# Design review: a nanobody against a bacterial DUF1667 protein

The target is a bacterial DUF1667 domain-containing protein: MKKHEMICIVCPMSCHLEVDLDDQGQVLNVAGNACNRGDVYARKELTNPTRMLTSTVKILGAMYERLPVITSSDIPKGMMFEVMKALAHVEVVAPIKMNEVIIKNVCGLDVDIIASRSMERTH

The starting design is a 124-residue nanobody: EVQLVESGGRLVRTGGSLRLSCAASGFTSSIQTMGWFRQAPGKEREVVAAILWDSDPTWHADFVKGRFTISRDNAKNTVYLQMNSLKPEDTAVYYCAASRSRVLFILGDNYDYWGQGTQVTVSS

The predicted pose of the binder on its target:
């Protein structure tokens, strides 16, 4: 059994959490939370952390050769490599408007890849 | 939920012309982009042309530029590929594809719906 200390960031109370883990990384207990949200946060962060991803895709017919993109919401941290591999296989043609959905439900996630800037067709 | 049906593929002589049609049915309000792809035996599928469903931008691959033209008739939920000056190298199965994204994609992996294909054979 391992003990892990962390700070809950869900609200301004910033509860100091103590989390008990088994040898396989499963959460056995969460203590120090003032509300259930701290328990949920600790379990999620230690077992299924998520992050926003920013990257680029190839674009044809624009002033630049790469179009900046971002995920529409957080993705599982363990999926970041797979999402980046999918983006390497994306080639689009200008014009593209900011916030335009480039890939819907990327890698089977309930998350889209969207353009983070507009690019006009120049040629 | 969306069905695409290609038609018009047949045998033609070198230098001839064909027009392919792709009729969309089902939940067609979800379609934002249409494209034509082709696959010759032993080769990878490649994009031929793409068009936005409700605006003017189109795109054509360099190897067909000046010879092939993509167009649409929204009233009929149909996209066309006019193929002129056909060459034996144009022999392939031609596929219609549609995307829910308002983006002209070059690679097939980004298209959501696919037709069954129509064979075009160009004899020398």
């Amino acid at each position: 059994m391992k003990k892990h200390e962390m700070i809950c960031i869900v609200c301004p109370m910033s509860c100091h959490l103590e989390v008990d883990l088994d040898d396989q990384g499963q959460v056995l207990n969460v203590a120090g939370n003032a509300c259930n949200r701290g328990d949920v946060y600790a379990r999620k962060e230690l077992t299924n952390p998520t992050r926003m991803l920013t990257s680029t895709v190839k674009i044809l017919g624009a002033m630049y050769e790469r179009l900046p993109v971002i995920t529409s919401s957080d993705i599982p941290k363990g999926m970041m490599f797979e999402v980046m591999k999918a983006l390497a296989h994306v080639e689009v043609v200008a014009p593209i408007k900011m916030n335009e959905v480039i890939i819907k439900n990327v890698c089977g996630l309930d998350v889209d890849i969207i353009a983070s800037r507009s690019m006009e067709r120049t040629h | 939920e969306v069905q695409l049906v290609e038609s018009g593929g047949r045998l033609v002589r070198t230098g001839g012309s064909l027009r392919l049609s792709c009729a969309a049915s089902g939940f067609t309000s979800s379609i934002q982009t249409m494209g034509w792809f082709r696959q010759a035996p032993g080769k990878e599928r490649e994009v031929v042309a793409a068009i936005l469903w409700d605006s003017d931008p189109t795109w054509h691959a360099d190897f067909v530029k000046g010879r092939f033209t993509i167009s649409r008739d929204n009233a009929k939920n149909t996209v066309y590929l006019q193929m002129n000056s056909l060459k034996p190298e144009d022999t392939a199965v031609y596929y219609c594809a549609a995307s829910r994204s308002r983006v002209l994609f070059i690679l097939g992996d980004n298209y959501d719906y696919w037709g069954q294909g129509t064979q075009v054979t160009v004899s020398s």

All structures and binding outcomes here are computed predictions, not measurements. Numbering runs sequentially along each chain, without an antibody scheme.

The binder's CDR3 lies along a target strand, with Leu104 and Ile106 making backbone hydrogen bonds to target Val93 and Glu91. Binder Val103 and Phe105 both meet target Val92 and Ile102. In CDR2, Trp59 rests on target Val93, and the Thr58 backbone hydrogen-bonds to target Arg121.

Each design changes the best binder so far, called the template.

## The CDR3 contact strand

The first design changes arginine 100 to lysine and phenylalanine 105 to glutamate. Arg100 has no steady contact, while Phe105 lies against target Val92 and Ile102. Relative to the template, it probably binds far worse. No reliable pose emerges, plausibly because a charge suits that nonpolar patch poorly.

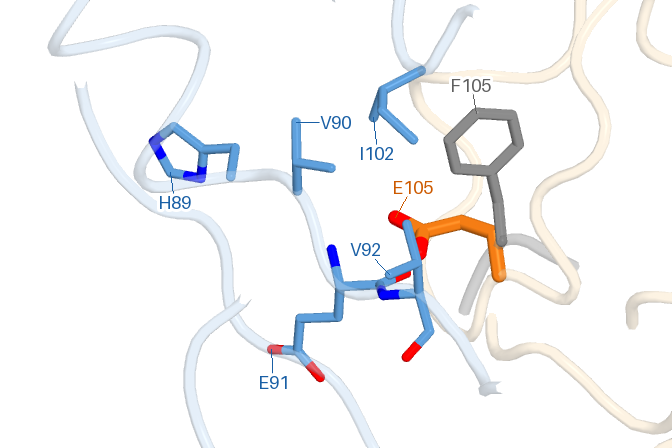
Phenylalanine 105 (gray) to glutamate (orange), overlaid on the template's pose, with target Val92 and Ile102 in blue. Dashes in these pictures mark polar contacts in a single prediction; the text goes by what most predictions agree on, which may be fewer bonds.

Next come serine 101 to lysine and phenylalanine 105 to isoleucine. Ser101 only grazes target Val101 and Ile102, beside the Phe105 patch. With both present, the predicted hold loosens greatly. The binder's placement becomes uncertain; isoleucine may lack the ring's reach, or lysine may intrude.

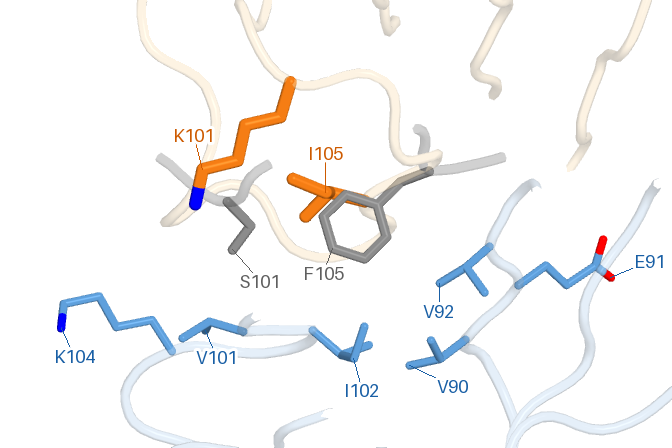
Serine 101 to lysine and phenylalanine 105 to isoleucine, with target Val92, Val101 and Ile102.

Phenylalanine 105 to threonine is paired with isoleucine 106 to aspartate. Alongside the Phe105 contacts, Ile106 covers target Leu60, Glu91 and Val93. The pair greatly weakens the modelled association. No dependable pose remains, perhaps because two hydrophobic contacts turn polar.

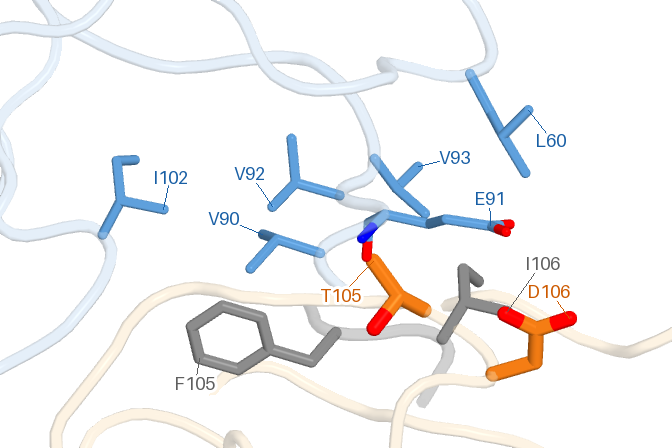
Phenylalanine 105 to threonine and isoleucine 106 to aspartate, overlaid near target Leu60, Glu91 and Ile102.

Leucine 104 to phenylalanine and leucine 107 to glycine replace residues touching target Val93, and target His89 and Glu91, respectively. The predicted effect is strongly unfavorable, with no clear pose. The ring may fit poorly, or glycine may cost packing and rigidity.

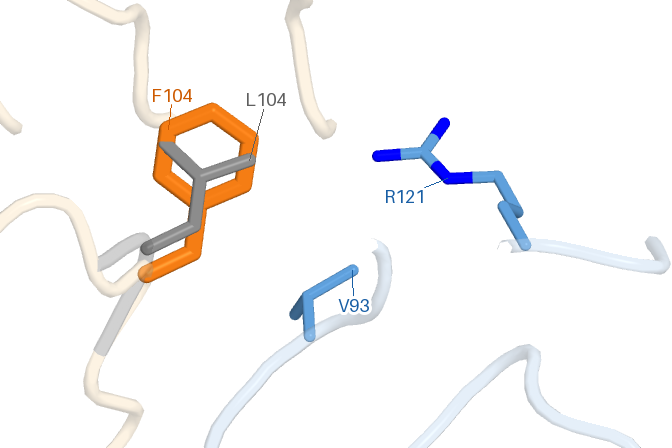
Leucine 104 to phenylalanine, overlaid near target Val93 and Arg121.

## The rim of the interface

Still on the starting template, tryptophan 53 to valine and aspartate 109 to glutamate alter two residues without steady target contacts. Introducing them greatly raises predicted affinity, and this design becomes the template. Glu109 now lies against target His89, probably thanks to its extra methylene. Val53 makes no steady contact but could contribute indirectly.

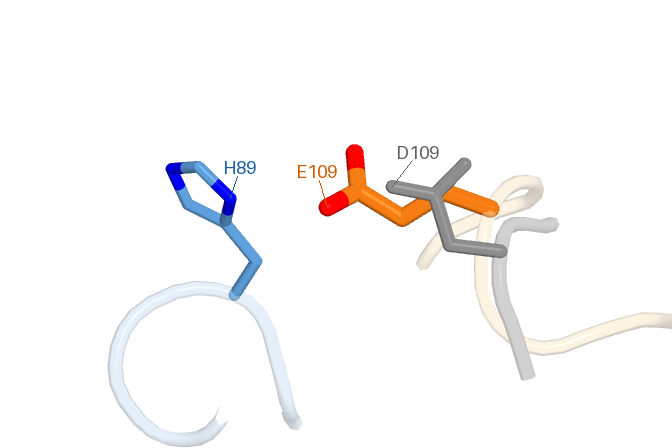
Aspartate 109 to glutamate, with target His89.

Arginine 102 to tyrosine replaces a residue that only brushes target Glu100. This design probably binds far worse than the template. It has no trustworthy pose, which so slight a contact does not explain.

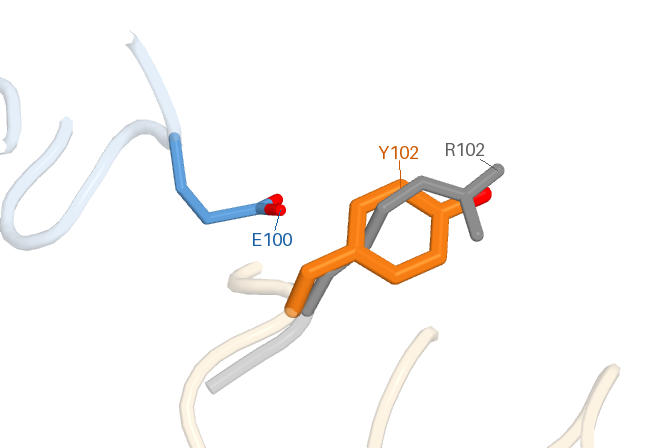
Arginine 102 to tyrosine, overlaid near target Glu100.

## Around target Val92 and Val93

Phenylalanine 105 to threonine and isoleucine 106 to aspartate recur on this template, where Phe105 also reaches target Val90 and Ile106 keeps its contacts. The hold is expected to loosen sharply. The pose is again unresolved, suggesting that Val53 and Glu109 cannot offset the lost packing.

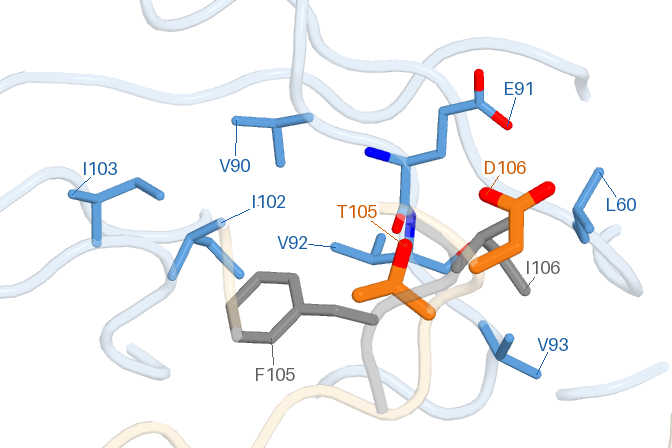
Phenylalanine 105 to threonine and isoleucine 106 to aspartate, overlaid near target Leu60, Val90 and Val92.

Phenylalanine 105 to serine with isoleucine 106 to aspartate alters the same contacts. Together they greatly weaken the computed association, leaving no settled pose. Serine is probably too small and polar for the patch, and aspartate may repel target Glu91.

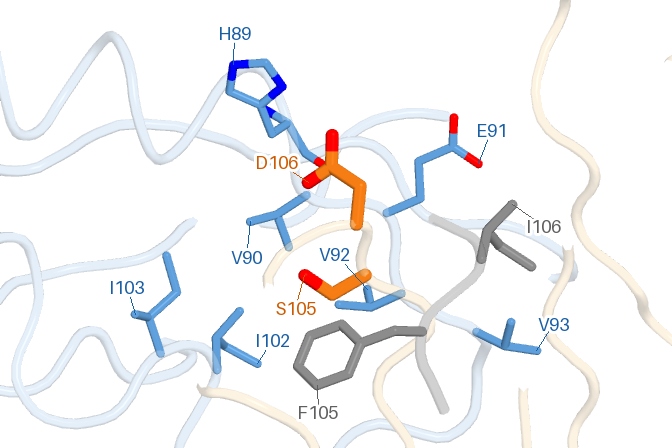
Phenylalanine 105 to serine and isoleucine 106 to aspartate, with target Glu91, Val92 and Ile102.

Leucine 104 to isoleucine changes a residue that meets target Val93 through both packing and a backbone hydrogen bond. The predicted effect is favorable, and Ile104 joins the template. The contacts are unchanged, so they offer no explanation. One possibility is that β-branched isoleucine favors the extended backbone needed for strand pairing.

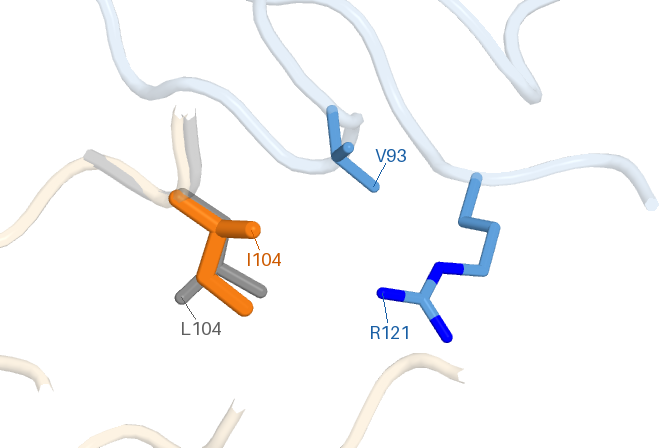
Leucine 104 to isoleucine, with target Val93 and Arg121.

Isoleucine 106 to glutamate replaces the side chain over target Leu60, Glu91 and Val93. Introducing it sharply lowers predicted affinity, and the binder cannot be placed reliably. The likely cause is an acid set against two nonpolar residues and another acid.

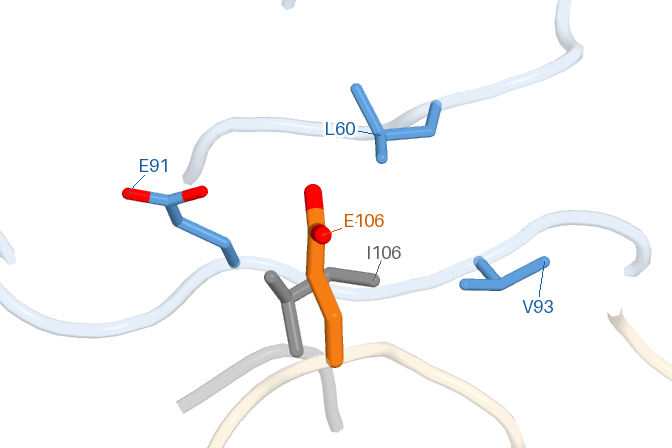
Isoleucine 106 to glutamate, overlaid near target Leu60, Glu91 and Val93.

## CDR2 and the flanks of CDR3

Tryptophan 59 to phenylalanine comes with arginine 102 to histidine. Trp59 rests on target Val93, and Arg102 skims target Glu100. The design probably binds about the same, so the template stays. Phe59 touches target Leu60 and Val93, His102 keeps the glancing contact, and binder Pro57 gains one with target Pro95. Neither original residue seems indispensable, and the added contacts bring no net gain.

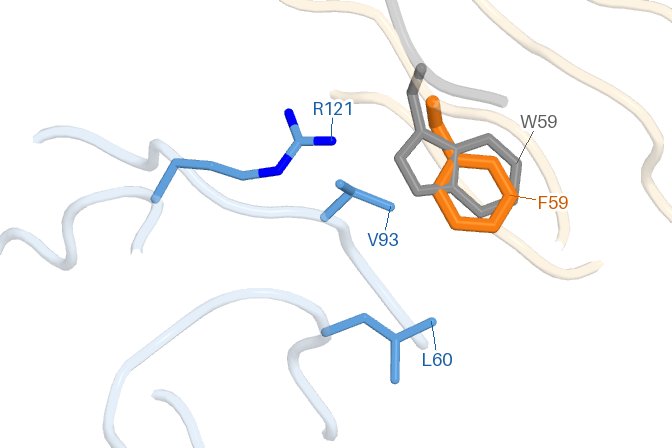
Tryptophan 59 to phenylalanine, with target Leu60, Val93 and Arg121.

Phenylalanine 105 to leucine accompanies asparagine 110 to tyrosine. Phe105 now spans target Val90, Val92, Ile102 and Ile103, while Asn110 grazes target His89 and Ile103. With these changes, the predicted hold loosens greatly. Tyr110 settles against target Ile103, but Leu105 makes only light contacts. The pose shifts, breaking the Thr58 bond to target Arg121 and the Leu107 contact with target Glu91. Leucine may underfill the patch, or tyrosine may displace the loop.

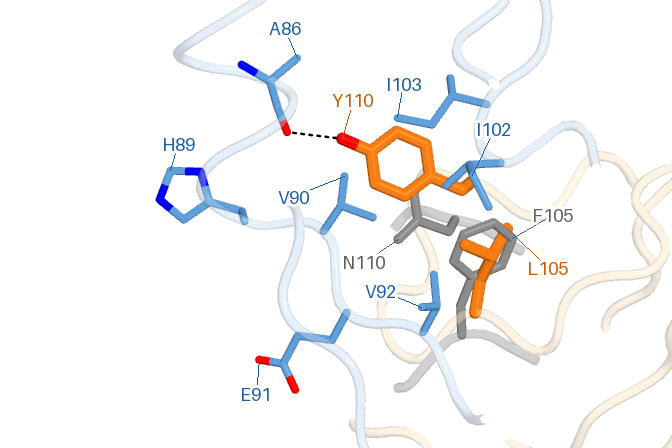
Phenylalanine 105 to leucine and asparagine 110 to tyrosine, with target Val90, Ile102 and Ile103.

Isoleucine 104 to leucine and glutamate 109 to serine replace residues on target Val93 and His89, respectively. They greatly weaken the modelled association. Leu104 keeps its position's contacts, but Ser109 has no steady partner and Phe105 loses target Ile103. The drop exceeds the earlier gain from Ile104 alone, suggesting that Glu109 contributes too.

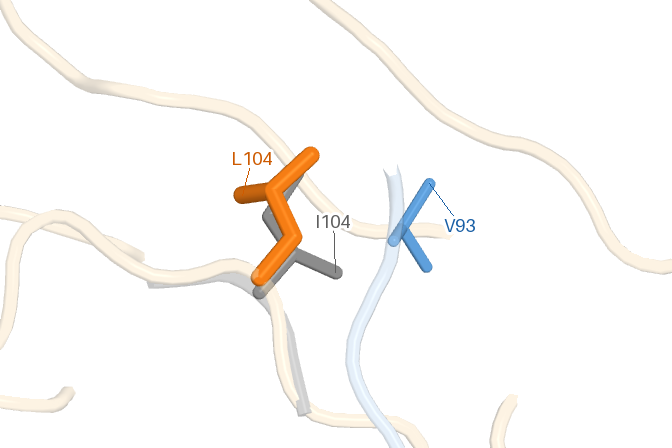
Isoleucine 104 to leucine, with target Val93.

## The paired backbone and its side chains

Serine 101 to glutamate is combined with isoleucine 106 to tyrosine. Ser101 lightly touches target Val101 and Ile102, and Ile106 sits on target Leu60, Glu91 and Val93. The predicted effect is strongly unfavorable, with no convincing pose. Tyrosine may be too bulky, though the added charge could also matter.

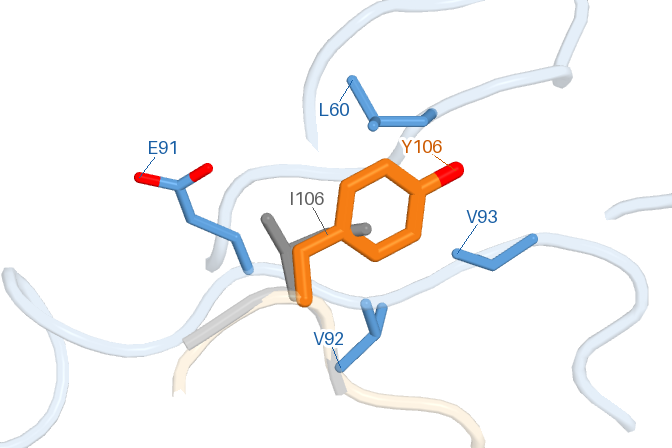
Isoleucine 106 to tyrosine, overlaid near target Leu60, Glu91 and Val93.

Isoleucine 106 to asparagine alters that same Ile106 site alone. It greatly lowers predicted affinity and leaves the pose undetermined. Since asparagine is neutral and of similar size, losing the branched hydrophobic surface appears costly even without a charge.

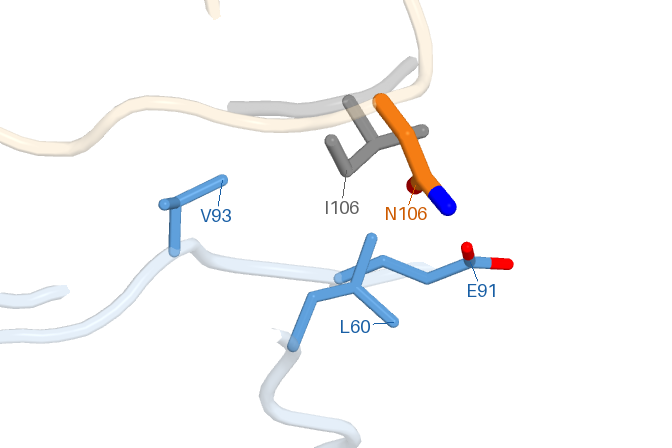
Isoleucine 106 to asparagine, overlaid near target Leu60, Glu91 and Val93.

Isoleucine 104 to proline and phenylalanine 105 to methionine replace the partner of target Val93 and the ring over the target's Val92 patch. Relative to the template, the design probably binds far worse, and no firm pose is found. Proline lacks a backbone NH and may disrupt strand pairing, while flexible methionine may pack less well than a ring.

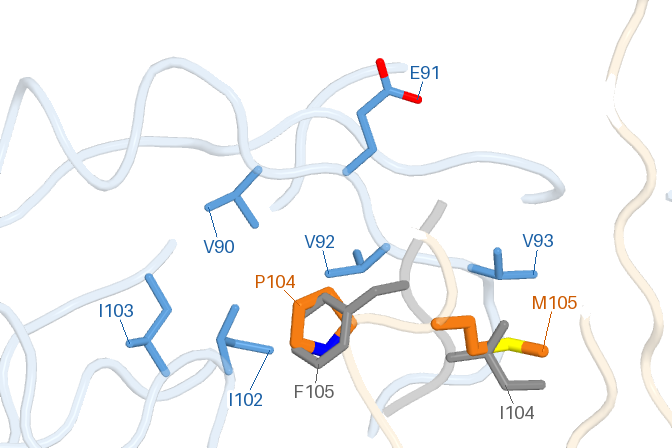
Isoleucine 104 to proline and phenylalanine 105 to methionine, with target Val92, Val93 and Ile102.

## The whole interface

The best design carries tryptophan 53 to valine, leucine 104 to isoleucine and aspartate 109 to glutamate. It is predicted to bind far better than the start, with a confidently modelled interface.

Its sequence is: EVQLVESGGRLVRTGGSLRLSCAASGFTSSIQTMGWFRQAPGKEREVVAAILVDSDPTWHADFVKGRFTISRDNAKNTVYLQMNSLKPEDTAVYYCAASRSRVIFILGENYDYWGQGTQVTVSS

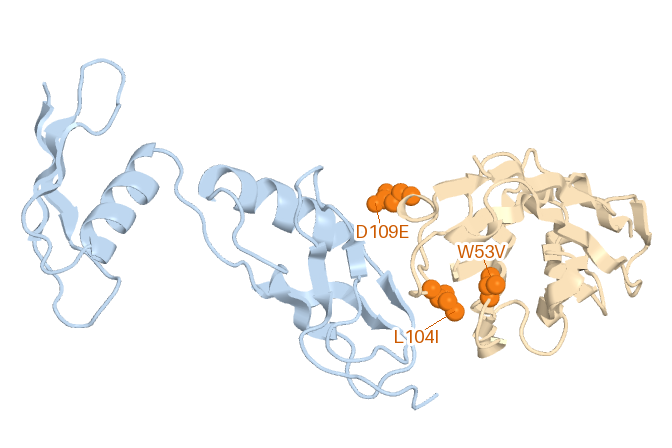
The final complex, with the target pale blue, the binder pale orange and side chains that differ from the start as orange spheres.

The predictions favor a CDR3 that pairs its backbone with target Glu91 and Val93 and presents hydrophobic side chains from binder positions 103 to 107. Single changes support isoleucine at both 104 and 106. Phenylalanine appears preferred at 105, over target Val90, Val92, Ile102 and Ile103, although every replacement comes with a second change. At 109, glutamate reaches target His89 where aspartate and serine do not, but its effect is never isolated. Binder position 59 accommodates tryptophan or phenylalanine, the latter seen only alongside His102.

The predictions argue against polar or acidic residues at binder position 106 and against tyrosine at 102. On the weaker evidence of paired changes, they also disfavor proline or phenylalanine at 104, losing the ring at 105, tyrosine at 106 and glycine at 107.